# Editing a minibinder against a RelE/StbE family toxin

The target was an addiction module toxin of the RelE/StbE family from Aquimonas voraii, and the binder was a helical protein of 78 residues.

Target sequence: MSTRSSPSGASILKVRWTRLALADFASAQRYIAAENPQAATDIARRIRVSVLKLVQFPYIGRPGDDLKSREWRVQRTPYLLVYRLSGDMIEIIRVWHEKRDPQLMR

Starting binder: DDNYELRKALYLLVLYVFNGEGTKKKAEKAVKKVIKKSKDSKDRKVYKKLKKQIKKGKFDDESKESLKKIYNDFMAKQ

In silico complex, binder last:
């Protein structure tokens, strides 16, 4: 029997990805792999590690503007995970490319 | 205020211990702050252990698990 059955935010038992998040991930992978297949593999691994981190620390991401989502930067990448907490579930909503270089984005 | 300062220090401590982010010096400052600001004697014992472990550069699993629980419980109340 689990000593943990309440959705008090103390543990996460489920991870789900929205359709948009899966599309974001696939798009990022195609973009990176066109230039450097190994970099695409490395970034995919870092994203997976970050999701595992969110399972351990559901509140570690900063609150998003809608006050219902949170954002967590995938370490050493330009990508943000946008996610939402619902009971014992984390739902990955978006994999957003952080636009931090005005030269590249203009 | 004390709750805001505790939250920030606890966050920095968690980032250092679990995510390798920040510097040893900042982590030492953060752990001293959570010791000072915490009102829970059990939590303070965990932080004092972590303070020694930061100095050594090595964390045991029990201390890491305790810190995780403290952080998640704290944040769930915010």
């Amino acid at each position: 029997m689990s000593t943990r059955s309440s959705p008090s935010g103390a543990s996460i038992l489920k991870v789900r990805w929205t359709r948009l998040a899966l599309a974001d991930f696939a798009s990022a992978q195609r973009y990176i792999a066109a230039e450097n297949p190994q970099a695409a593999t490395d970034i995919a691994r870092r994203i997976r590690v970050s999701v595992l981190k969110l399972v351990q620390f559901p509140y570690i991401g900063r609150p998003g503007d809608d006050l219902k989502s949170r954002e967590w930067r995938v370490q050493r990448t330009p990508y943000l995970l946008v996610y939402r907490l619902s009971g014992d579930m984390i739902e990955i909503i978006r994999v957003w490319h952080e636009k931090r270089d005005p030269q590249l984005m203009r | 205020d004390d709750n805001y300062e505790l939250r920030k220090a606890l966050y920095l401590l968690v980032l250092y211990v679990f995510n390798g982010e920040g510097t040893k010096k900042k982590a030492e400052k953060a752990v001293k702050k959570v010791i000072k600001k915490s009102k829970d004697s059990k939590d303070r014992k965990v932080y004092k252990k972590l303070k020694k472990q930061i100095k050594k550069g090595k964390f045991d699993d029990e201390s890491k698990e305790s810190l995780k629980k403290i952080y998640n419980d704290f944040m769930a109340k915010q």

All structures and binding outcomes here were computed, not measured.

The starting design met the target with its first and fourth helices. From helix 1, Val14 and Phe18 rested on the target's Phe57, Tyr11 and Leu15 on its Ile60, and Leu15 and Asn19 on its Trp72. Glu21, in the following loop, hydrogen-bonded to the target's Gln75. From helix 4, Lys68, Tyr71 and Asn72 lay along the target's Gln56 and Phe57, while Met75 and Ala76 touched its Tyr59.

Each round edited the binder and compared the result with the current lead, the best design up to that point.

## Round 1: Phe18→Ala + Glu21→Met

Following Phe18→Ala + Glu21→Met, predicted binding fell sharply, and no reliable pose emerged. Alanine lacks the ring that had rested on the target's Phe57, and methionine cannot reproduce glutamate's hydrogen bond to its Gln75. Either loss could have been responsible.

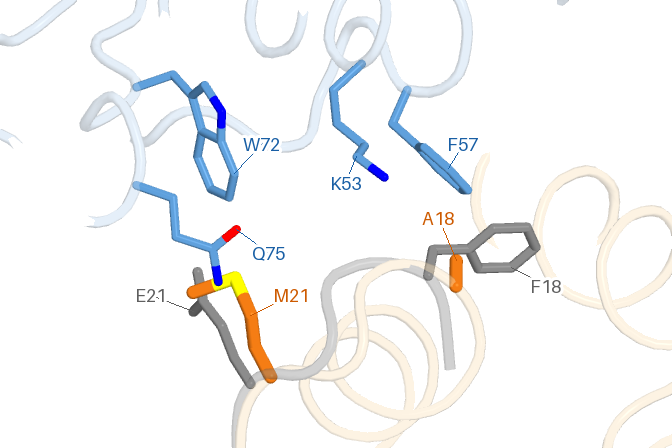
Phe18→Ala + Glu21→Met overlaid on the earlier pose near the target's Lys53, Phe57 and Gln75, with old side chains gray, new ones orange and target residues blue. These views use one predicted model apiece and draw its polar contacts as dashes; some don't hold up in repeat predictions, and the text doesn't count them.

## Round 2: Leu15→Ala + Asn19→Ser + Ala76→Ile

As I read the prediction, these edits were a large loss for binding. The complex could not be modelled with confidence. Shortening Leu15 and Asn19 probably stripped cover from the target's Ile60 and Trp72, while isoleucine added bulk beside its Tyr59.

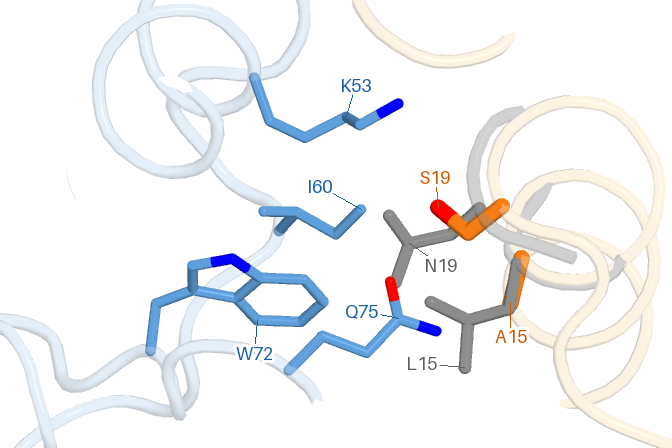
Leu15→Ala + Asn19→Ser overlaid on the earlier pose, beside the target's Ile60 and Trp72.

## Round 3: Phe18→His + Lys42→Asp + Lys68→Arg

The verdict on this trio was a predicted gain, and it became the current lead. His18 kept phenylalanine's contact with the target's Phe57 and the backbone hydrogen bond to its Lys53. Arg68, like lysine, lay against the target's Gln56 and Phe57. Position 42, in helix 3, made no lasting contact before or after.

Elsewhere, the binder's Tyr71 now reached the target's Ile60. Keeping a ring at 18 and a long cation at 68 may have allowed a closer fit, but no single edit could be credited.

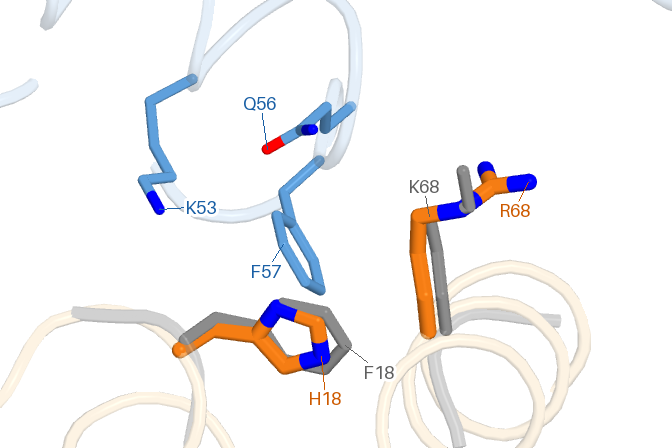
Phe18→His + Lys68→Arg with the target's Lys53, Gln56 and Phe57.

## Round 4: Arg68→Glu

The modelled interaction of the Arg68→Glu variant was far weaker than the current lead's. Glutamate still touched the target's Gln56 and Phe57 and even added a hydrogen bond to Gln56, so the contacts did not explain the drop. One inference is that a long, positive side chain suits the neighboring aromatic ring better than a carboxylate does.

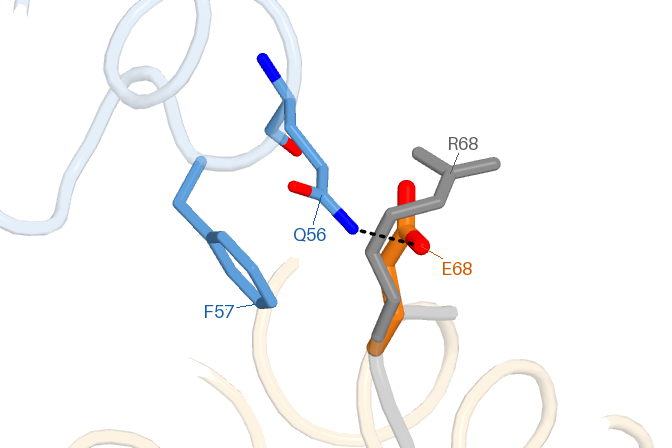
Arg68→Glu beside the target's Gln56 and Phe57.

## Round 5: Val14→Phe + Glu21→Asp + Ala76→Arg

Together, these edits made the binder bind much worse in the prediction, leaving its placement uncertain. Val14 and Ala76 had been small groups against the target's Phe57 and Tyr59, where larger ones may not have fitted. Aspartate kept the charge at 21 but had less reach toward the target's Gln75.

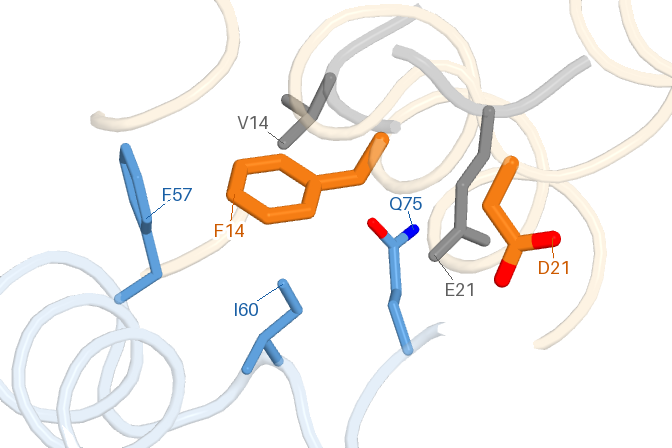
Val14→Phe + Glu21→Asp near the target's Phe57, Ile60 and Gln75.

## Round 6: Val14→Ile + Leu15→Tyr + Met75→Arg

This combination was predicted to give a far looser binder than the current lead, with no dependable pose. Isoleucine was a modest enlargement beside the target's Phe57. Tyrosine, however, put a rigid ring where leucine had fitted against the target's Ile60 and Trp72, and arginine brought charge to a nonpolar contact with its Tyr59.

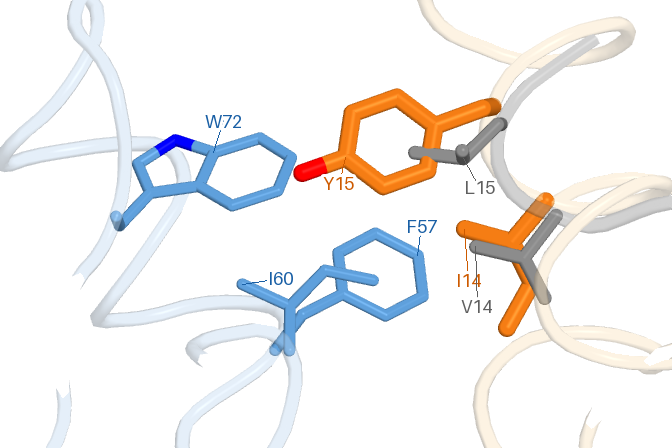
Val14→Ile + Leu15→Tyr overlaid on the earlier pose, with the target's Phe57, Ile60 and Trp72.

## Round 7: Glu21→Leu

After Glu21→Leu, computed binding was reduced. Glutamate had both leaned on the target's Gln75 and hydrogen-bonded to it, whereas leucine only grazed it. As a lone edit, this suggested that the loop position benefits from a polar tip able to reach that amide.

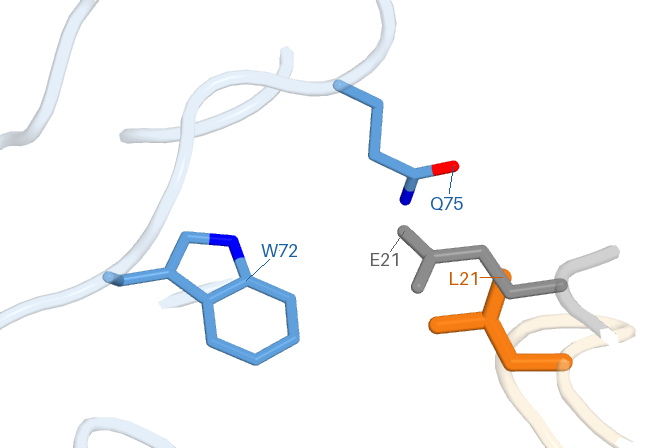
Glu21→Leu near the target's Trp72 and Gln75.

## Round 8: His18→Tyr + Arg68→Ala

By my reading of the model, this pair was a major loss for binding, and no convincing complex formed. Both original residues had touched the target's Phe57. Alanine removed the long side chain at 68, and tyrosine's hydroxyl may have needed more room at 18 than either histidine or phenylalanine.

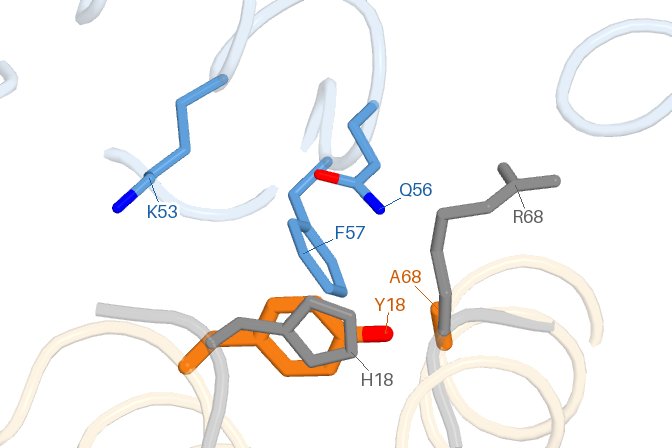
His18→Tyr + Arg68→Ala with the target's Lys53, Gln56 and Phe57.

## Round 9: Tyr11→His + Asp73→Asn

For this pair the computed verdict was a gain, and both edits were carried forward. The smaller ring of His11 rested on the target's Ile60, as tyrosine's had. Position 73 in helix 4 lost its negative charge but had no persistent target contact in either form. The contacts at these positions offered no clear reason for the improvement.

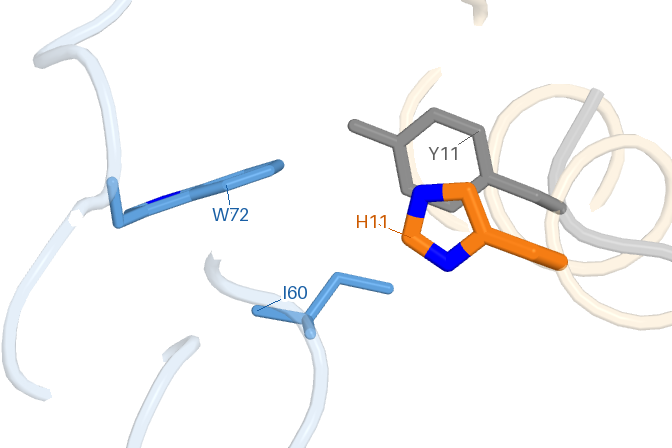
Tyr11→His beside the target's Ile60 and Trp72.

## Round 10: Tyr71→Glu + Ala76→Ser

The predicted interaction of this variant lost much of the current lead's strength, and its pose was unresolved. In the lead, Tyr71 lay against the target's Phe57, Tyr59 and Ile60 and hydrogen-bonded to the backbone of Tyr59. Glutamate would put a charge into that largely nonpolar patch, while serine made the small contact at 76 more polar.

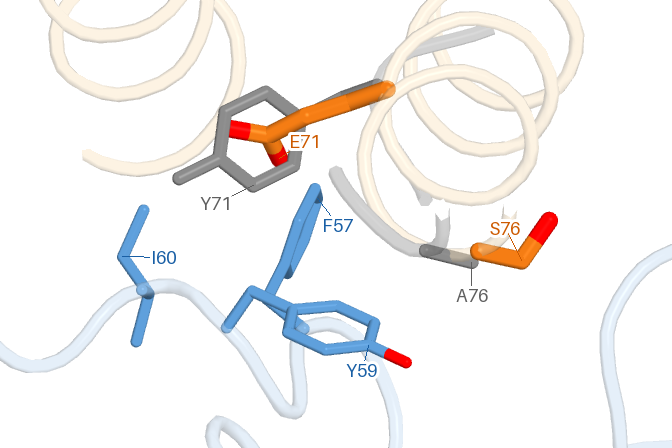
Tyr71→Glu + Ala76→Ser overlaid on the earlier pose, with the target's Phe57, Tyr59 and Ile60.

## Round 11: Val14→Ala + Glu21→Tyr

These edits left the binder with much poorer predicted binding and no trustworthy placement. Alanine offered less surface to the target's Phe57, and tyrosine replaced the flexible partner of its Gln75 with a bulky ring. Smaller and larger residues had now both been tried at 14, though never alone.

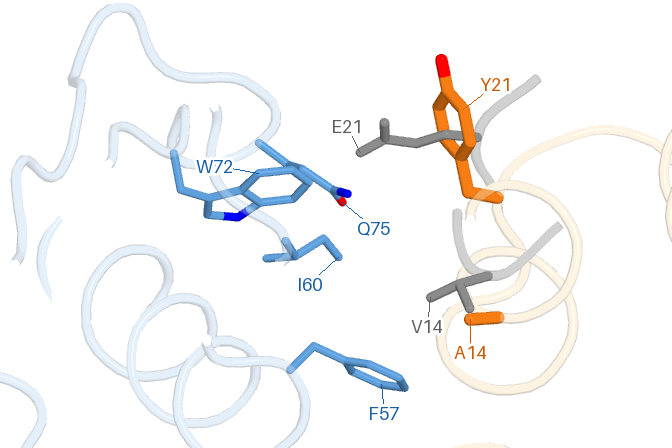
Val14→Ala + Glu21→Tyr near the target's Phe57 and Gln75.

## Round 12: Tyr71→Phe + Met75→Glu

Relative to the current lead, this pair was expected to make a looser binder. Phe71 kept the ring contacts with the target's Phe57, Tyr59 and Ile60 but, lacking a hydroxyl, lost the hydrogen bond to its backbone. Glu75 still touched the target's Tyr59. Farther away, the binder's His11 left the target's Ile60, and the binder's Arg7 came near the target's Arg70, a potentially repulsive pairing.

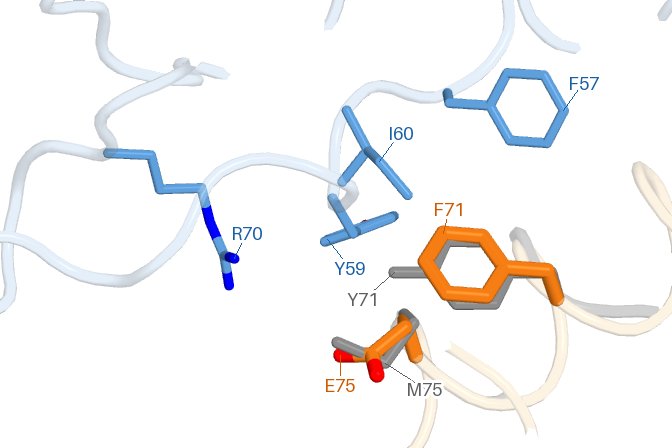
Tyr71→Phe + Met75→Glu with the target's Phe57, Tyr59, Ile60 and Arg70.

## Round 13: Tyr71→Arg

Following Tyr71→Arg, modelled binding dropped steeply, and the binder had no well-defined position. This single edit isolated the importance of residue 71. Arginine can donate hydrogen bonds, but its charged, flexible chain probably could not replace a ring nestled among the target's Phe57, Tyr59 and Ile60.

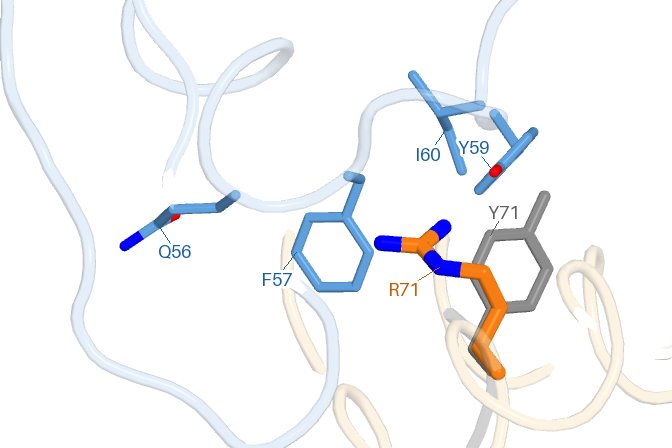
Tyr71→Arg overlaid on the earlier pose, near the target's Phe57, Tyr59 and Ile60.

## Round 14: Asn72→Leu + Met75→Ile + Ala76→Leu

I took the prediction for these edits as a heavy loss for binding, with no credible pose. Leucine could not supply the hydrogen bond from Asn72 to the backbone of the target's Gln56. The other edits placed branched side chains beside its Tyr59, where extra hydrophobicity would help only if the shape fitted.

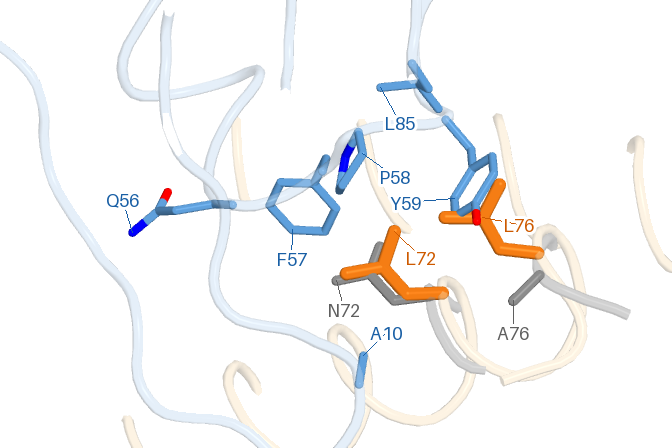
Asn72→Leu + Ala76→Leu overlaid on the earlier pose, along the target's Gln56, Phe57, Pro58 and Tyr59.

## Round 15: His18→Met + Tyr71→Phe + Ala76→Met

The verdict here was a large predicted loss, and the binding arrangement was uncertain. The edits removed a ring from beside the target's Phe57, deleted the hydroxyl that bonded to its Tyr59 backbone, and enlarged residue 76. Phe71 had been compatible with a defined pose in round 12, so the methionines may have added to the damage.

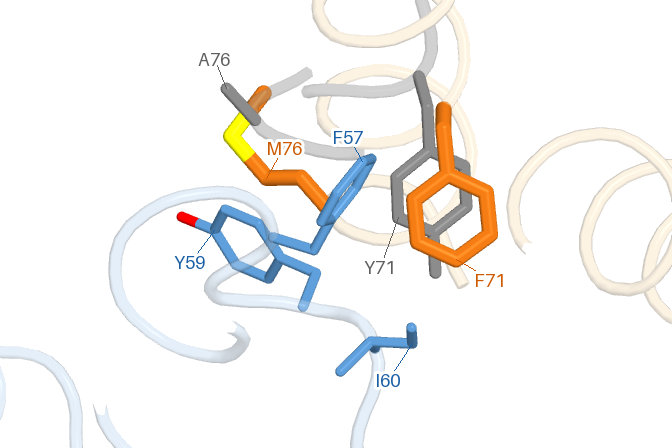
Tyr71→Phe + Ala76→Met near the target's Phe57, Tyr59 and Ile60.

## Round 16: Lys69→Tyr + Tyr71→Met + Met75→Glu

This variant's computed interaction was much weaker than the current lead's and yielded no reliable structure for the complex. Lys69 had made no regular contact with the target. Glu75 had retained a pose alongside Phe71 in round 12, which pointed tentatively to the loss of the ring at 71, although Tyr69 could also have contributed.

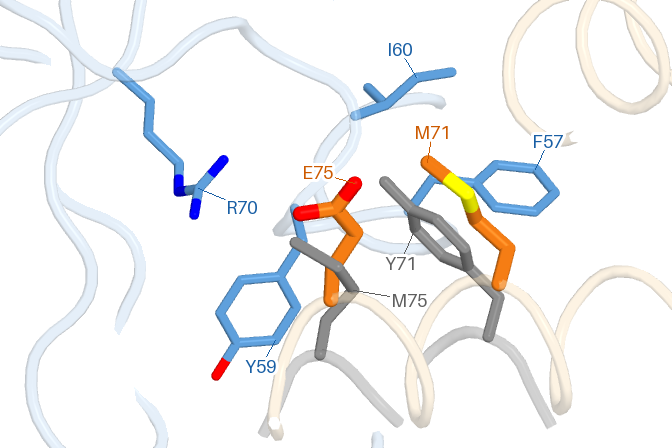
Tyr71→Met + Met75→Glu with the target's Phe57, Tyr59, Ile60 and Arg70.

## Round 17: Asn19→Phe

Asn19→Phe made the binder bind better in the prediction, and the variant became the current lead. Asparagine, in helix 1, had been touching and hydrogen-bonding to the target's Lys53. Phenylalanine gave up that bond but spread across the target's Lys53, Phe57, Ile60, Trp72 and Gln75, keeping the backbone hydrogen bond to Gln75. Covering this largely hydrophobic surface was apparently worth more than the lost polar contact.

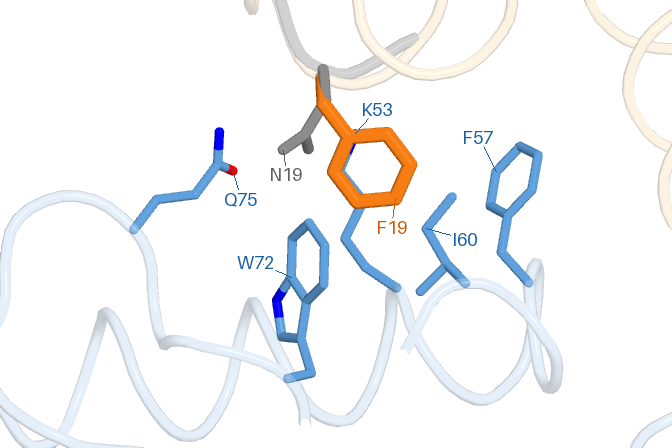
Asn19→Phe among the target's Lys53, Phe57, Ile60, Trp72 and Gln75.

## Round 18: Tyr71→Ile + Ala76→Thr

These edits were predicted to leave the binder far looser than the current lead, without a settled pose. Isoleucine is hydrophobic but lacks the flat ring and hydroxyl with which Tyr71 had engaged the target's Phe57, Tyr59 and Ile60. Both new residues also branch close to the backbone, which tends to disfavor a helix.

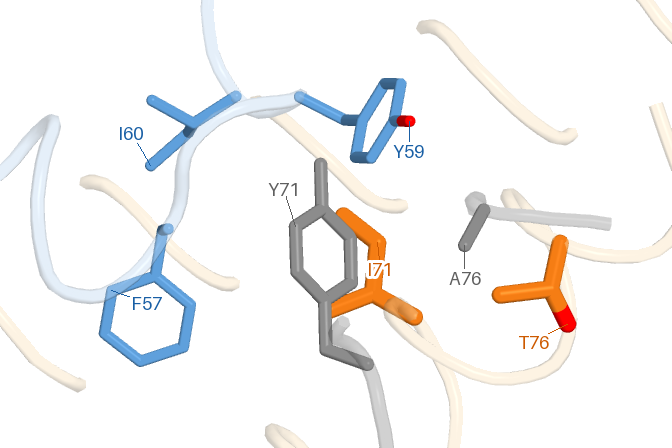
Tyr71→Ile + Ala76→Thr overlaid on the earlier pose, with the target's Phe57, Tyr59 and Ile60.

## Round 19: Met75→Ile + Ala76→Leu

After Met75→Ile + Ala76→Leu, predicted binding was greatly reduced. Both new side chains still touched the target's Tyr59, but the binder's Tyr71 lost its packing against that residue and its hydrogen bond to the backbone. The branched pair may have wedged helix 4 away from the target's loop, showing how an edit can keep its own contacts while disturbing a neighbor's.

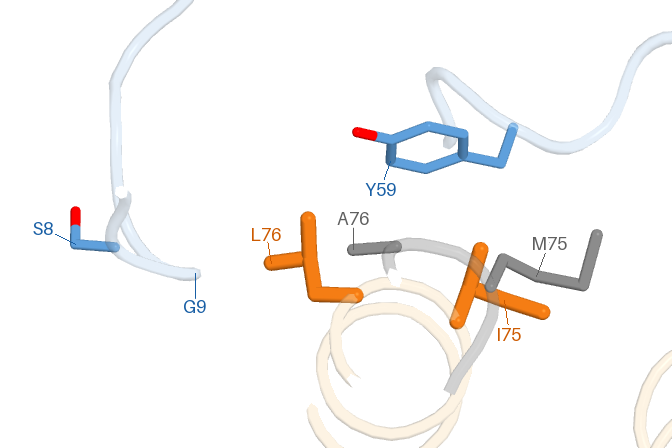
Met75→Ile + Ala76→Leu near the target's Ser8, Gly9 and Tyr59.

## The final design

The best design came from round 17 and carried Tyr11→His + Phe18→His + Asn19→Phe + Lys42→Asp + Lys68→Arg + Asp73→Asn. It was predicted to bind far better than the starting design, with a confidently modelled interface.

Final binder: DDNYELRKALHLLVLYVHFGEGTKKKAEKAVKKVIKKSKDSDDRKVYKKLKKQIKKGKFDDESKESLRKIYNNFMAKQ

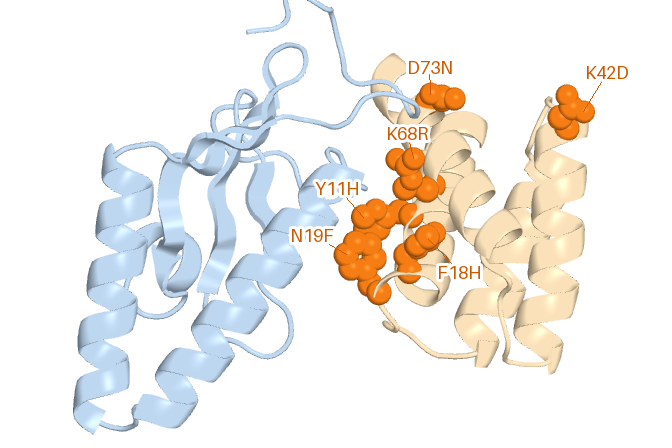
The whole final complex, with the target pale blue, the binder pale orange and side chains that differ from the start as orange spheres.

## What this target wants from a binder

The predictions favored close coverage of the target's Phe57, Tyr59, Ile60 and Trp72. Single edits gave the clearest guidance on the binder: phenylalanine at 19 to span the hydrophobic surface, tyrosine at 71 to combine ring packing with a hydrogen bond, arginine over glutamate at 68, and glutamate over leucine at 21 to engage the target's Gln75.

Other preferences came from combined edits and were less certain. The favored designs had compact rings at 11 and 18, valine at 14 and leucine at 15. Along helix 4, they kept Asn72 to bond with the backbone of the target's Gln56, and flexible Met75 and small Ala76 against its Tyr59.

The predictions argued against removing the ring at 71, reversing the charge at 68, or crowding 75 and 76 with branched side chains. Added hydrophobic bulk was favored at 19, where it reached more of the target, but not at the end of helix 4, where it came at the expense of existing contacts.